The starting design was an antibody Fv directed at an HTH hxlR-type domain-containing protein from Bacteroidota, and it was modelled lying across a largely helical face of that target.

Target sequence: MKNSVCSLHATMELIGGKWKPLLLFHLLEGPQRSGVLQRMVPEISNKMFTQTMRELEHDQLLTRTVHAAVPPQVDYDLTTLGKSLAPILRDLDQWGKQFIS

Starting design: VH: QVQLVQSGAEVKKPGASVKVSCKASGYSSKAYRSNWMRQAPGQGLEWMGWIHIIIGGPTYADKFQGRVTFTLDTSISTAYMELSRLRSDDTAVYYCARERFLSGGYIAISIWGQGTLVTVSS VL: DVVMTQSPLSLPVTLGQPASISCRSSQSLLGVDGFTDLHWYLQKPGQSPQLLIYEVSNRFSGVPDRFSGSGSGTDFTLKISRVEAEDVGVYYCMQSKQTPYTFGQGTKLEIK

Predicted starting complex, target first:
Amino acid sequence: MKNSVCSLHATMELIGGKWKPLLLFHLLEGPQRSGVLQRMVPEISNKMFTQTMRELEHDQLLTRTVHAAVPPQVDYDLTTLGKSLAPILRDLDQWGKQFIS
Amino acid sequence: QVQLVQSGAEVKKPGASVKVSCKASGYSSKAYRSNWMRQAPGQGLEWMGWIHIIIGGPTYADKFQGRVTFTLDTSISTAYMELSRLRSDDTAVYYCARERFLSGGYIAISIWGQGTLVTVSS
Amino acid sequence: DVVMTQSPLSLPVTLGQPASISCRSSQSLLGVDGFTDLHWYLQKPGQSPQLLIYEVSNRFSGVPDRFSGSGSGTDFTLKISRVEAEDVGVYYCMQSKQTPYTFGQGTKLEIK
Repeated sequence: MKNSVCSLHATMELIGGKWKPLLLFHLLEGPQRSGVLQRMVPEISNKMFTQTMRELEHDQLLTRTVHAAVPPQVDYDLTTLGKSLAPILRDLDQWGKQFIS
Repeated sequence: QVQLVQSGAEVKKPGASVKVSCKASGYSSKAYRSNWMRQAPGQGLEWMGWIHIIIGGPTYADKFQGRVTFTLDTSISTAYMELSRLRSDDTAVYYCARERFLSGGYIAISIWGQGTLVTVSS
Repeated sequence: DVVMTQSPLSLPVTLGQPASISCRSSQSLLGVDGFTDLHWYLQKPGQSPQLLIYEVSNRFSGVPDRFSGSGSGTDFTLKISRVEAEDVGVYYCMQSKQTPYTFGQGTKLEIK
């Protein structure tokens, strides 16, 4: 059977990679202004941030709201599906604490 | 490489339904949407909607809302499009196509099935 | 709905000559993220469409470098620097910025 996909494979297709879990984690606190969110992950380049947010939006894990302010402002917020990742992301964070002094 | 193989041509009477299958074979490493388009003889392309390959949750173009249903069978990597209450102006080639992430984080429909001719005639 | 308008609809061209196809959208395809979701497809006779250019100017894998795309906002152009016999078919522009995704009417390229 080709594609006898374990459920973890589906998870990694949606949130795998260096940046997606980090950005999703910071959105657990609620909606974030684009610039603020980016600065919470200071190693990410502008190009990578934009690409990653498009991917997460395409996969329905977050929504983007563009406000018609001057200048235009962009906010990101998790969808219901994105919010359902909260226990997983918090457990990953908790597991990672053993490596932080 | 992902290949999309669609079910064979269908001849239907007005009022019937048709279900077109679209089986993905080969390698796929990115979550993306399965799109459906149609093309009437001698005409351009018309988007019917999409369904996310992993999440589901179809989106239908308003013109087809209420007549079309997209489904998935992930165990055999197959997407389905069912169009009901067929009319003669539904005669077209129906295409499935995969939207995927491309180099540089871009997103586009990049892989098309071979098409399925559906003929609706009395 | 975003209306996509192509010009010309019929394009007879002499083998080896350049060709140019215009596509105009009824509203800007530029997102606030700087991406422009405008793509070009070729449908050769008897075949399904194939992706040529994505996001205005990026050639898809395997597409010859005689194909190029340009434009911004609402105005886009596909160019073929030297038309070959294998380039015959119908060319479509398409936007995926918002649903419904919409295609131009198509430009039929023929060798005269």

All structures and outcomes here were computed, and none was checked by experiment. Numbering runs sequentially along each chain and follows no antibody scheme.

The heavy chain gathered around target H58, with R33 of CDR-H1 and E99, F101 and I107 of CDR-H3 all resting against it. In CDR-H2, heavy-chain H52 hydrogen-bonded to target D59, while heavy-chain I54 and I55 covered a partly hydrophobic patch that included target A10, L14 and L81. The light chain met a basic region, where its D33, D37 and E55 formed salt bridges with target R54, and its D33 also reached target R64. This sequence served as the first working design, the best so far, from which each mutant was made and against which it was judged.

The first mutant, R to Y at heavy-chain position 33 with E to R at light-chain position 55, was expected to leave binding about as it was. Like the arginine, the tyrosine lay against target H58 and hydrogen-bonded to its backbone, and it added a hydrogen bond to target Q60. The light-chain mutation gave up the salt bridge to target R54 and found no lasting partner, while heavy-chain A31 and F101 lost contacts with target E13 and H58, respectively. Gains and losses may have cancelled, and neither mutation was kept.

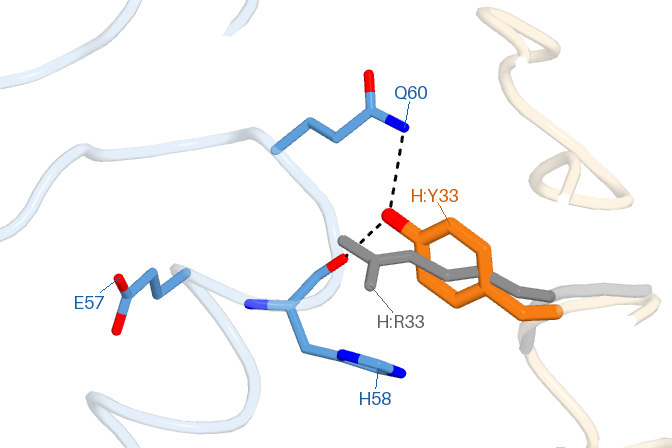
R to Y at heavy-chain position 33 beside target E57, H58 and Q60, with the old side chain in gray, the new one in orange and target residues in blue. In every panel, a dashed line is a polar contact in that particular model; some don't hold up in repeat predictions, and the text doesn't count them.

Once R to S at heavy-chain position 33 and I to E at heavy-chain position 107 were in the sequence, predicted affinity was lower. Both original side chains had rested on target H58, but the mutant could not be placed reliably, so its contacts were unknown. Serine probably lacked the bulk that arginine and tyrosine shared, and glutamate put a charge where a hydrocarbon had been. Either could have caused the loss, and the working design stood.

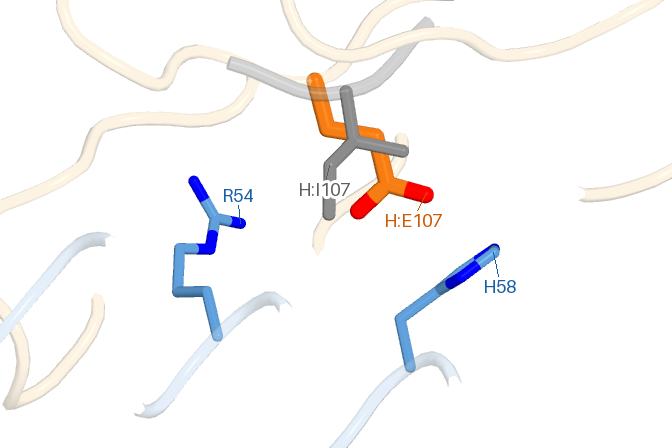
I to E at heavy-chain position 107, with target R54 and H58.

In the predictions, S to R at heavy-chain position 29 with H to Y at heavy-chain position 52 appeared to compromise binding severely. The serine had only grazed target E13, whereas the histidine had hydrogen-bonded to target D59. No dependable complex emerged. The larger tyrosine may not have fitted beside that aspartate, although the arginine could not be excluded as a cause. Both mutations were discarded.

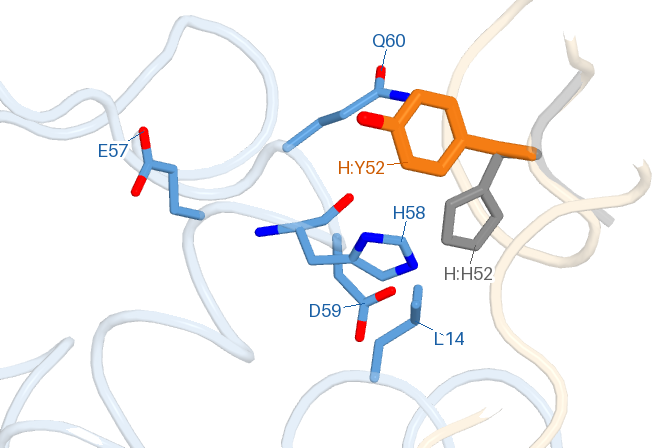
H to Y at heavy-chain position 52, laid onto the earlier design's pose, with target L14, E57, H58, D59 and Q60.

For the mutant carrying I to L at heavy-chain position 55 and G to S at heavy-chain position 105, the computed strength of binding shrank. The isoleucine had nestled among target L14, D59 and L81, and the glycine had lightly brushed target Q51, R54 and E55. The new arrangement was uncertain, but a loss from such modest changes suggested that at least one site was sensitive to side-chain shape. Neither was retained.

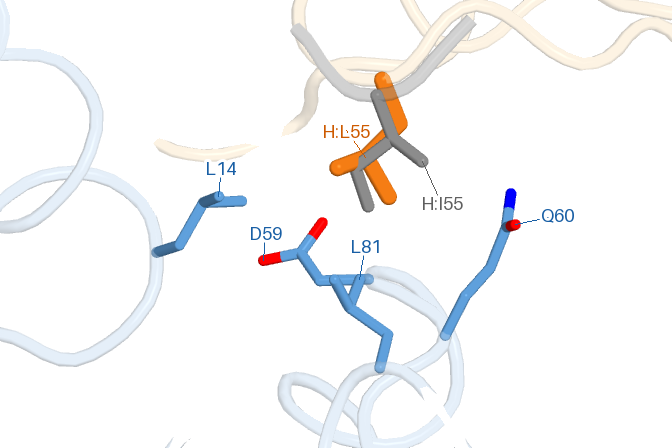
I to L at heavy-chain position 55, with target L14, D59, Q60 and L81.

Compared with the working design, W to A at heavy-chain position 50 with V to I at light-chain position 32 produced looser predicted binding. The tryptophan had made only glancing contact with target Q60, and the valine had sat against target V66 and V74. With no trustworthy structure for the mutant, the cause stayed open. Removing the large ring may have deprived the neighbouring loops of support, or the extra carbon may have crowded the target's valines. The mutant was set aside.

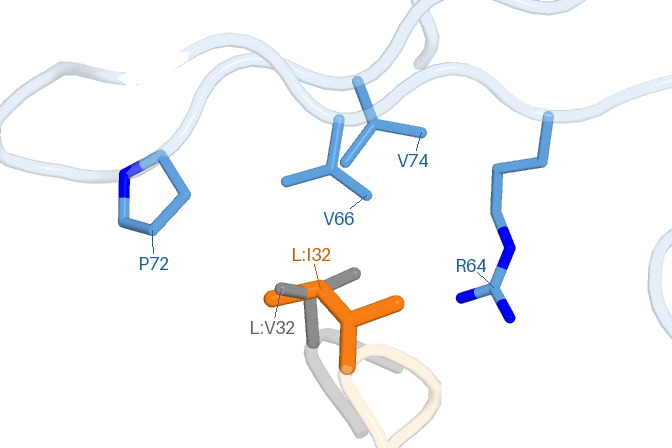
V to I at light-chain position 32, with target R64, V66, P72 and V74.

G to D at light-chain position 31, together with D to E at light-chain position 37, was expected to improve binding. The glycine had had no consistent partner, whereas the aspartate formed a salt bridge with target R64. The longer glutamate preserved the bridge to target R54. Nearby, light-chain D33 released target R54 and light-chain V32 reached target P72, while heavy-chain Y32 settled against target E13 as heavy-chain A31 and I54 lost contact with it. Added negative charge facing a basic surface was a plausible explanation, though the mutations were not tested apart. Both entered the working design.

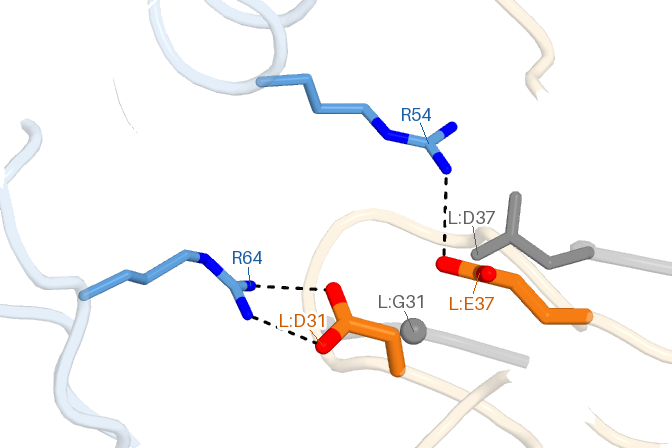
D to E at light-chain position 37 and G to D at light-chain position 31, with target R54 and R64.

With Y to R at heavy-chain position 32 and G to A at heavy-chain position 105 in the sequence, modelled affinity was higher. The tyrosine had touched and hydrogen-bonded to target E13. The arginine formed salt bridges with target E13 and D59, hydrogen-bonded to the backbone of the former, and lay along target H58 and D59. Pairing with these acids presumably outweighed its closeness to the positively charged target K20. The alanine kept the glycine's backbone hydrogen bond to target R54 and added contact with target Q51. Both mutations were carried forward.

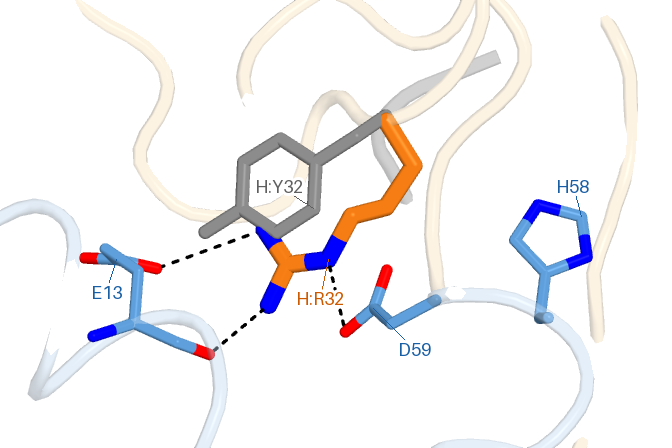
Y to R at heavy-chain position 32, with target E13, H58 and D59.

By computation, I to R at heavy-chain position 55 with D to S at light-chain position 33 appeared to weaken binding greatly. The mutant had no reliable placement, so only the old contacts offered guidance. A charged side chain had replaced an isoleucine lying against target L14 and L81, and serine had replaced an aspartate that touched target T50 and paired with target R64. Both changes could have been costly, and neither was adopted.

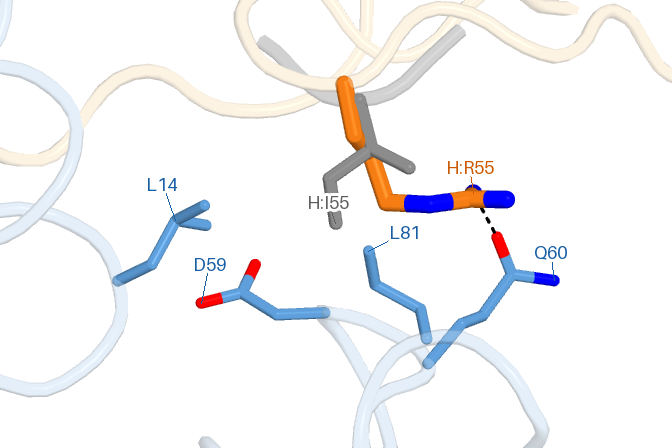
I to R at heavy-chain position 55, with target L14, D59, Q60 and L81.

For the mutant with R to L at heavy-chain position 32 and I to R at heavy-chain position 107, predicted binding strength fell. The leucine still touched target H58 but could not reproduce the salt bridges to target E13 and D59. The new arginine kept the isoleucine's contact with target H58 and added a hydrogen bond, yet it brought positive charge close to target R54. Light-chain D33 also switched from target R64 to R54. Poorer charge matching at both mutated sites was a reasonable reading, and the working design was unchanged.

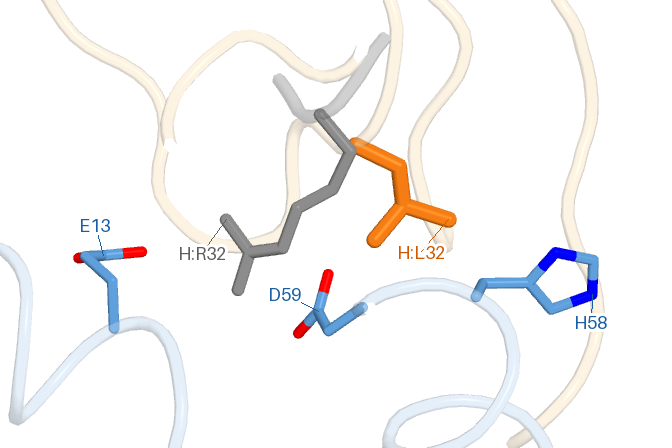
R to L at heavy-chain position 32, with target E13, H58 and D59.

Relative to the working design, F to K at heavy-chain position 101 with V to F at light-chain position 32 produced far looser modelled binding. The lysine gained a salt bridge to target E55, but it lost the ring's contact with target H58 and approached the like charge of target K20. The light-chain phenylalanine touched target V74 as well as V66 and P72, while light-chain F35 lost contact with target T50. The new contacts evidently did not compensate, perhaps because the heavy-chain site preferred a ring or the light-chain site a small residue. The pair was dropped.

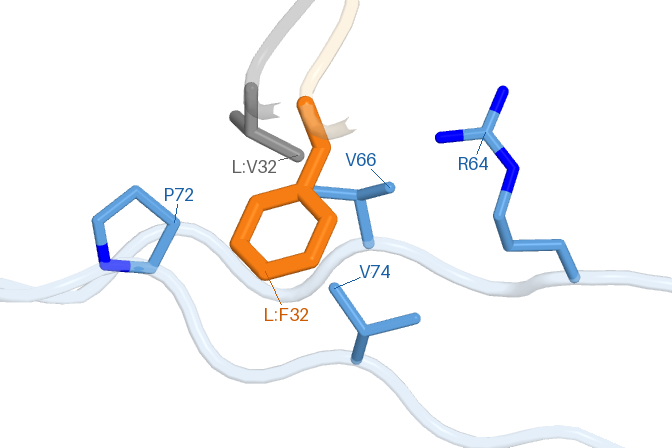
V to F at light-chain position 32, with target R64, V66, P72 and V74.

A to Q at heavy-chain position 105, combined with E to Y at light-chain position 37, was expected to weaken binding. Although longer than alanine, the glutamine only skimmed target Q51, and the backbone hydrogen bond to target R54 disappeared. The tyrosine stayed against target R54 but offered a neutral hydrogen bond in place of a salt bridge. Heavy-chain I107 also came away from target H58. Both mutations may have loosened the hold on the target's arginine, and neither was kept.

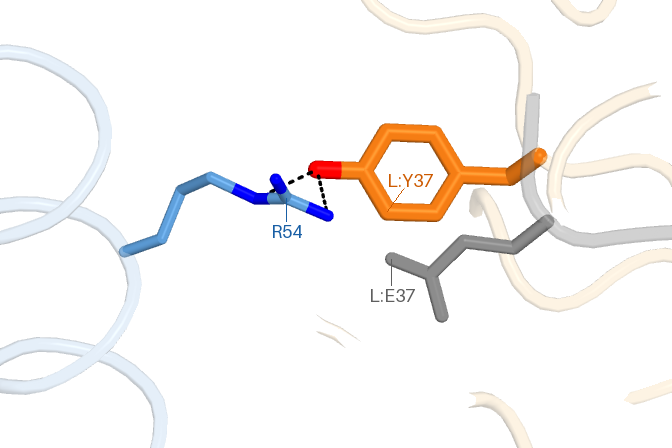
E to Y at light-chain position 37, with target R54.

Once H to N at heavy-chain position 52 and F to L at heavy-chain position 101 were introduced, computed affinity was much lower. The histidine had touched and hydrogen-bonded to target D59, and the phenylalanine had covered target E55 and H58. The mutant complex was too uncertain to interpret, but each mutation exchanged a ring for a smaller side chain that may have fallen short of those partners. The working design was retained.

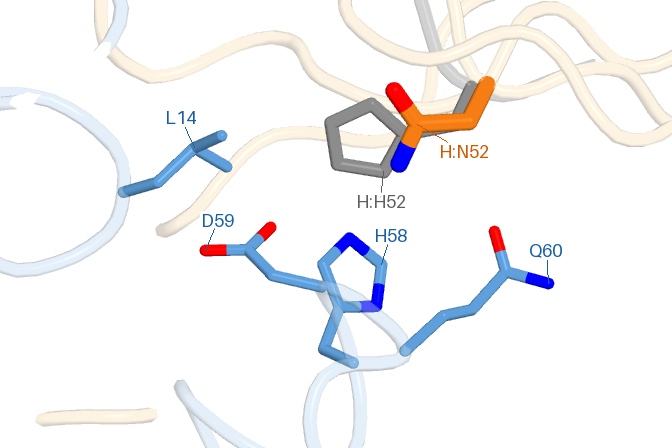
H to N at heavy-chain position 52, with target L14, H58, D59 and Q60.

In the predictions, F to Y at heavy-chain position 101 with A to G at heavy-chain position 105 appeared roughly neutral. The tyrosine preserved the ring's contacts with target E55 and H58 and added hydrogen bonds to target D59 and the backbone of target E55. Glycine kept the backbone bond to target R54 but lost contact with target Q51. The two effects may have offset each other, or both may have been small. Neither mutation was carried forward.

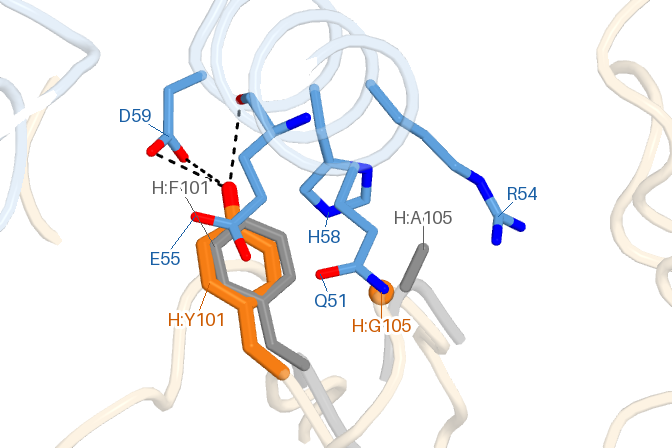
F to Y at heavy-chain position 101 and A to G at heavy-chain position 105, with target Q51, R54, E55, H58 and D59.

For the mutant combining I to R at heavy-chain position 55 with D to E at light-chain position 31, the predicted strength of binding shrank sharply. The glutamate maintained the salt bridge to target R64, although light-chain D33 lost its own. The arginine still touched target L81 but left target L14 and D59 to hydrogen-bond with target Q60. Since both mutants containing this arginine fared very poorly, loss of the isoleucine's hydrophobic fit was the likelier cause, though it was never tested alone. The mutant was rejected.

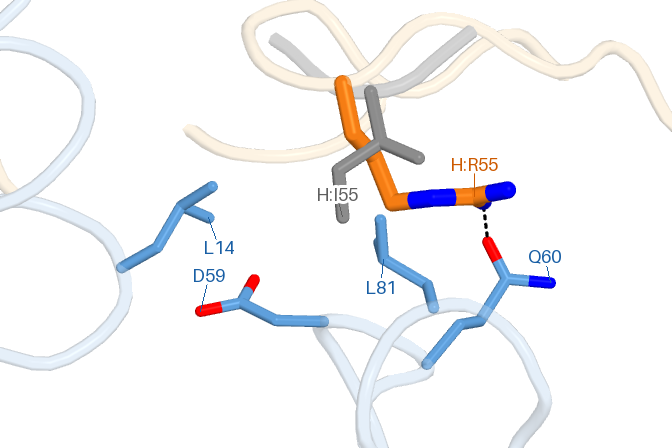
I to R at heavy-chain position 55, shown among target L14, D59, Q60 and L81.

Against the working design, F to Y at light-chain position 35 with E to D at light-chain position 37 produced tighter predicted binding. The tyrosine remained against target R54 but lost the phenylalanine's contact with target T50. The restored aspartate kept the salt bridge to target R54 without lying against it as glutamate had. Elsewhere, heavy-chain E99 gained a hydrogen bond to target H58, heavy-chain F101 reached target D59 and heavy-chain A105 reached target E55, while light-chain D33 released target R64. The local contacts did not explain the gain, which may have reflected better seating of CDR-H3. Both mutations were kept.

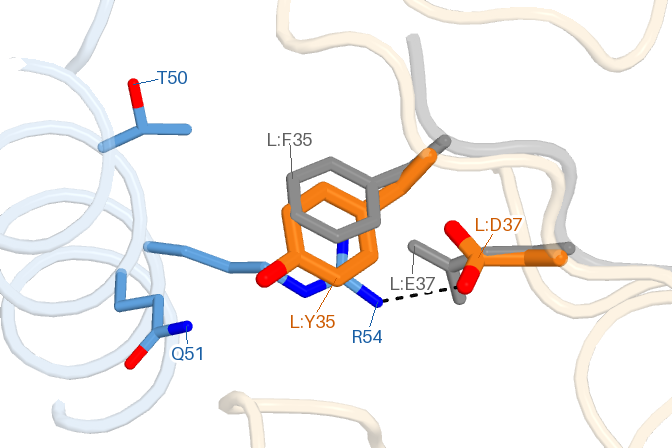
F to Y at light-chain position 35 and E to D at light-chain position 37, with target T50, Q51 and R54.

That mutant was the best design overall and was predicted to bind far better than the start, although its interface was modelled with only moderate confidence. It differed from the starting design in carrying heavy-chain R32 and A105 and light-chain D31 and Y35.

Final design: VH: QVQLVQSGAEVKKPGASVKVSCKASGYSSKARRSNWMRQAPGQGLEWMGWIHIIIGGPTYADKFQGRVTFTLDTSISTAYMELSRLRSDDTAVYYCARERFLSGAYIAISIWGQGTLVTVSS VL: DVVMTQSPLSLPVTLGQPASISCRSSQSLLDVDGYTDLHWYLQKPGQSPQLLIYEVSNRFSGVPDRFSGSGSGTDFTLKISRVEAEDVGVYYCMQSKQTPYTFGQGTKLEIK

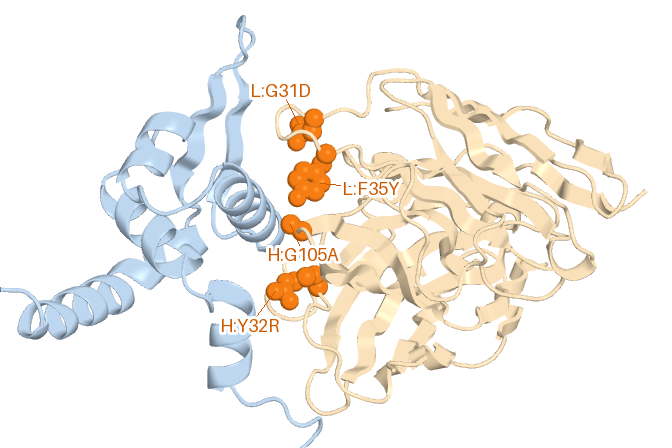
The whole final complex, with the target in pale blue, the binder in pale orange and the side chains that differ from the start as orange spheres.

Because mutations came in pairs, preferences at single positions remained inferences. On the heavy chain, the predictions favored arginine at position 32 to span target E13 and D59, histidine at 52 to bond with target D59, and isoleucine at 55 against target L14 and L81. Around target H58 they favored a large side chain at heavy-chain position 33, an aromatic ring at 101 and the uncharged isoleucine at 107, with a small alanine or glycine at 105 bonding through its backbone to target R54. On the light chain, they favored acids at positions 31 and 37 facing target R64 and R54, a compact valine at 32, and tyrosine at 35 together with aspartate at 37. They argued against charge at heavy-chain positions 55 and 107, loss of the ring at heavy-chain 101, added bulk at light-chain 32 or beyond alanine at heavy-chain 105, and new polar contacts gained at the expense of a close hydrophobic fit.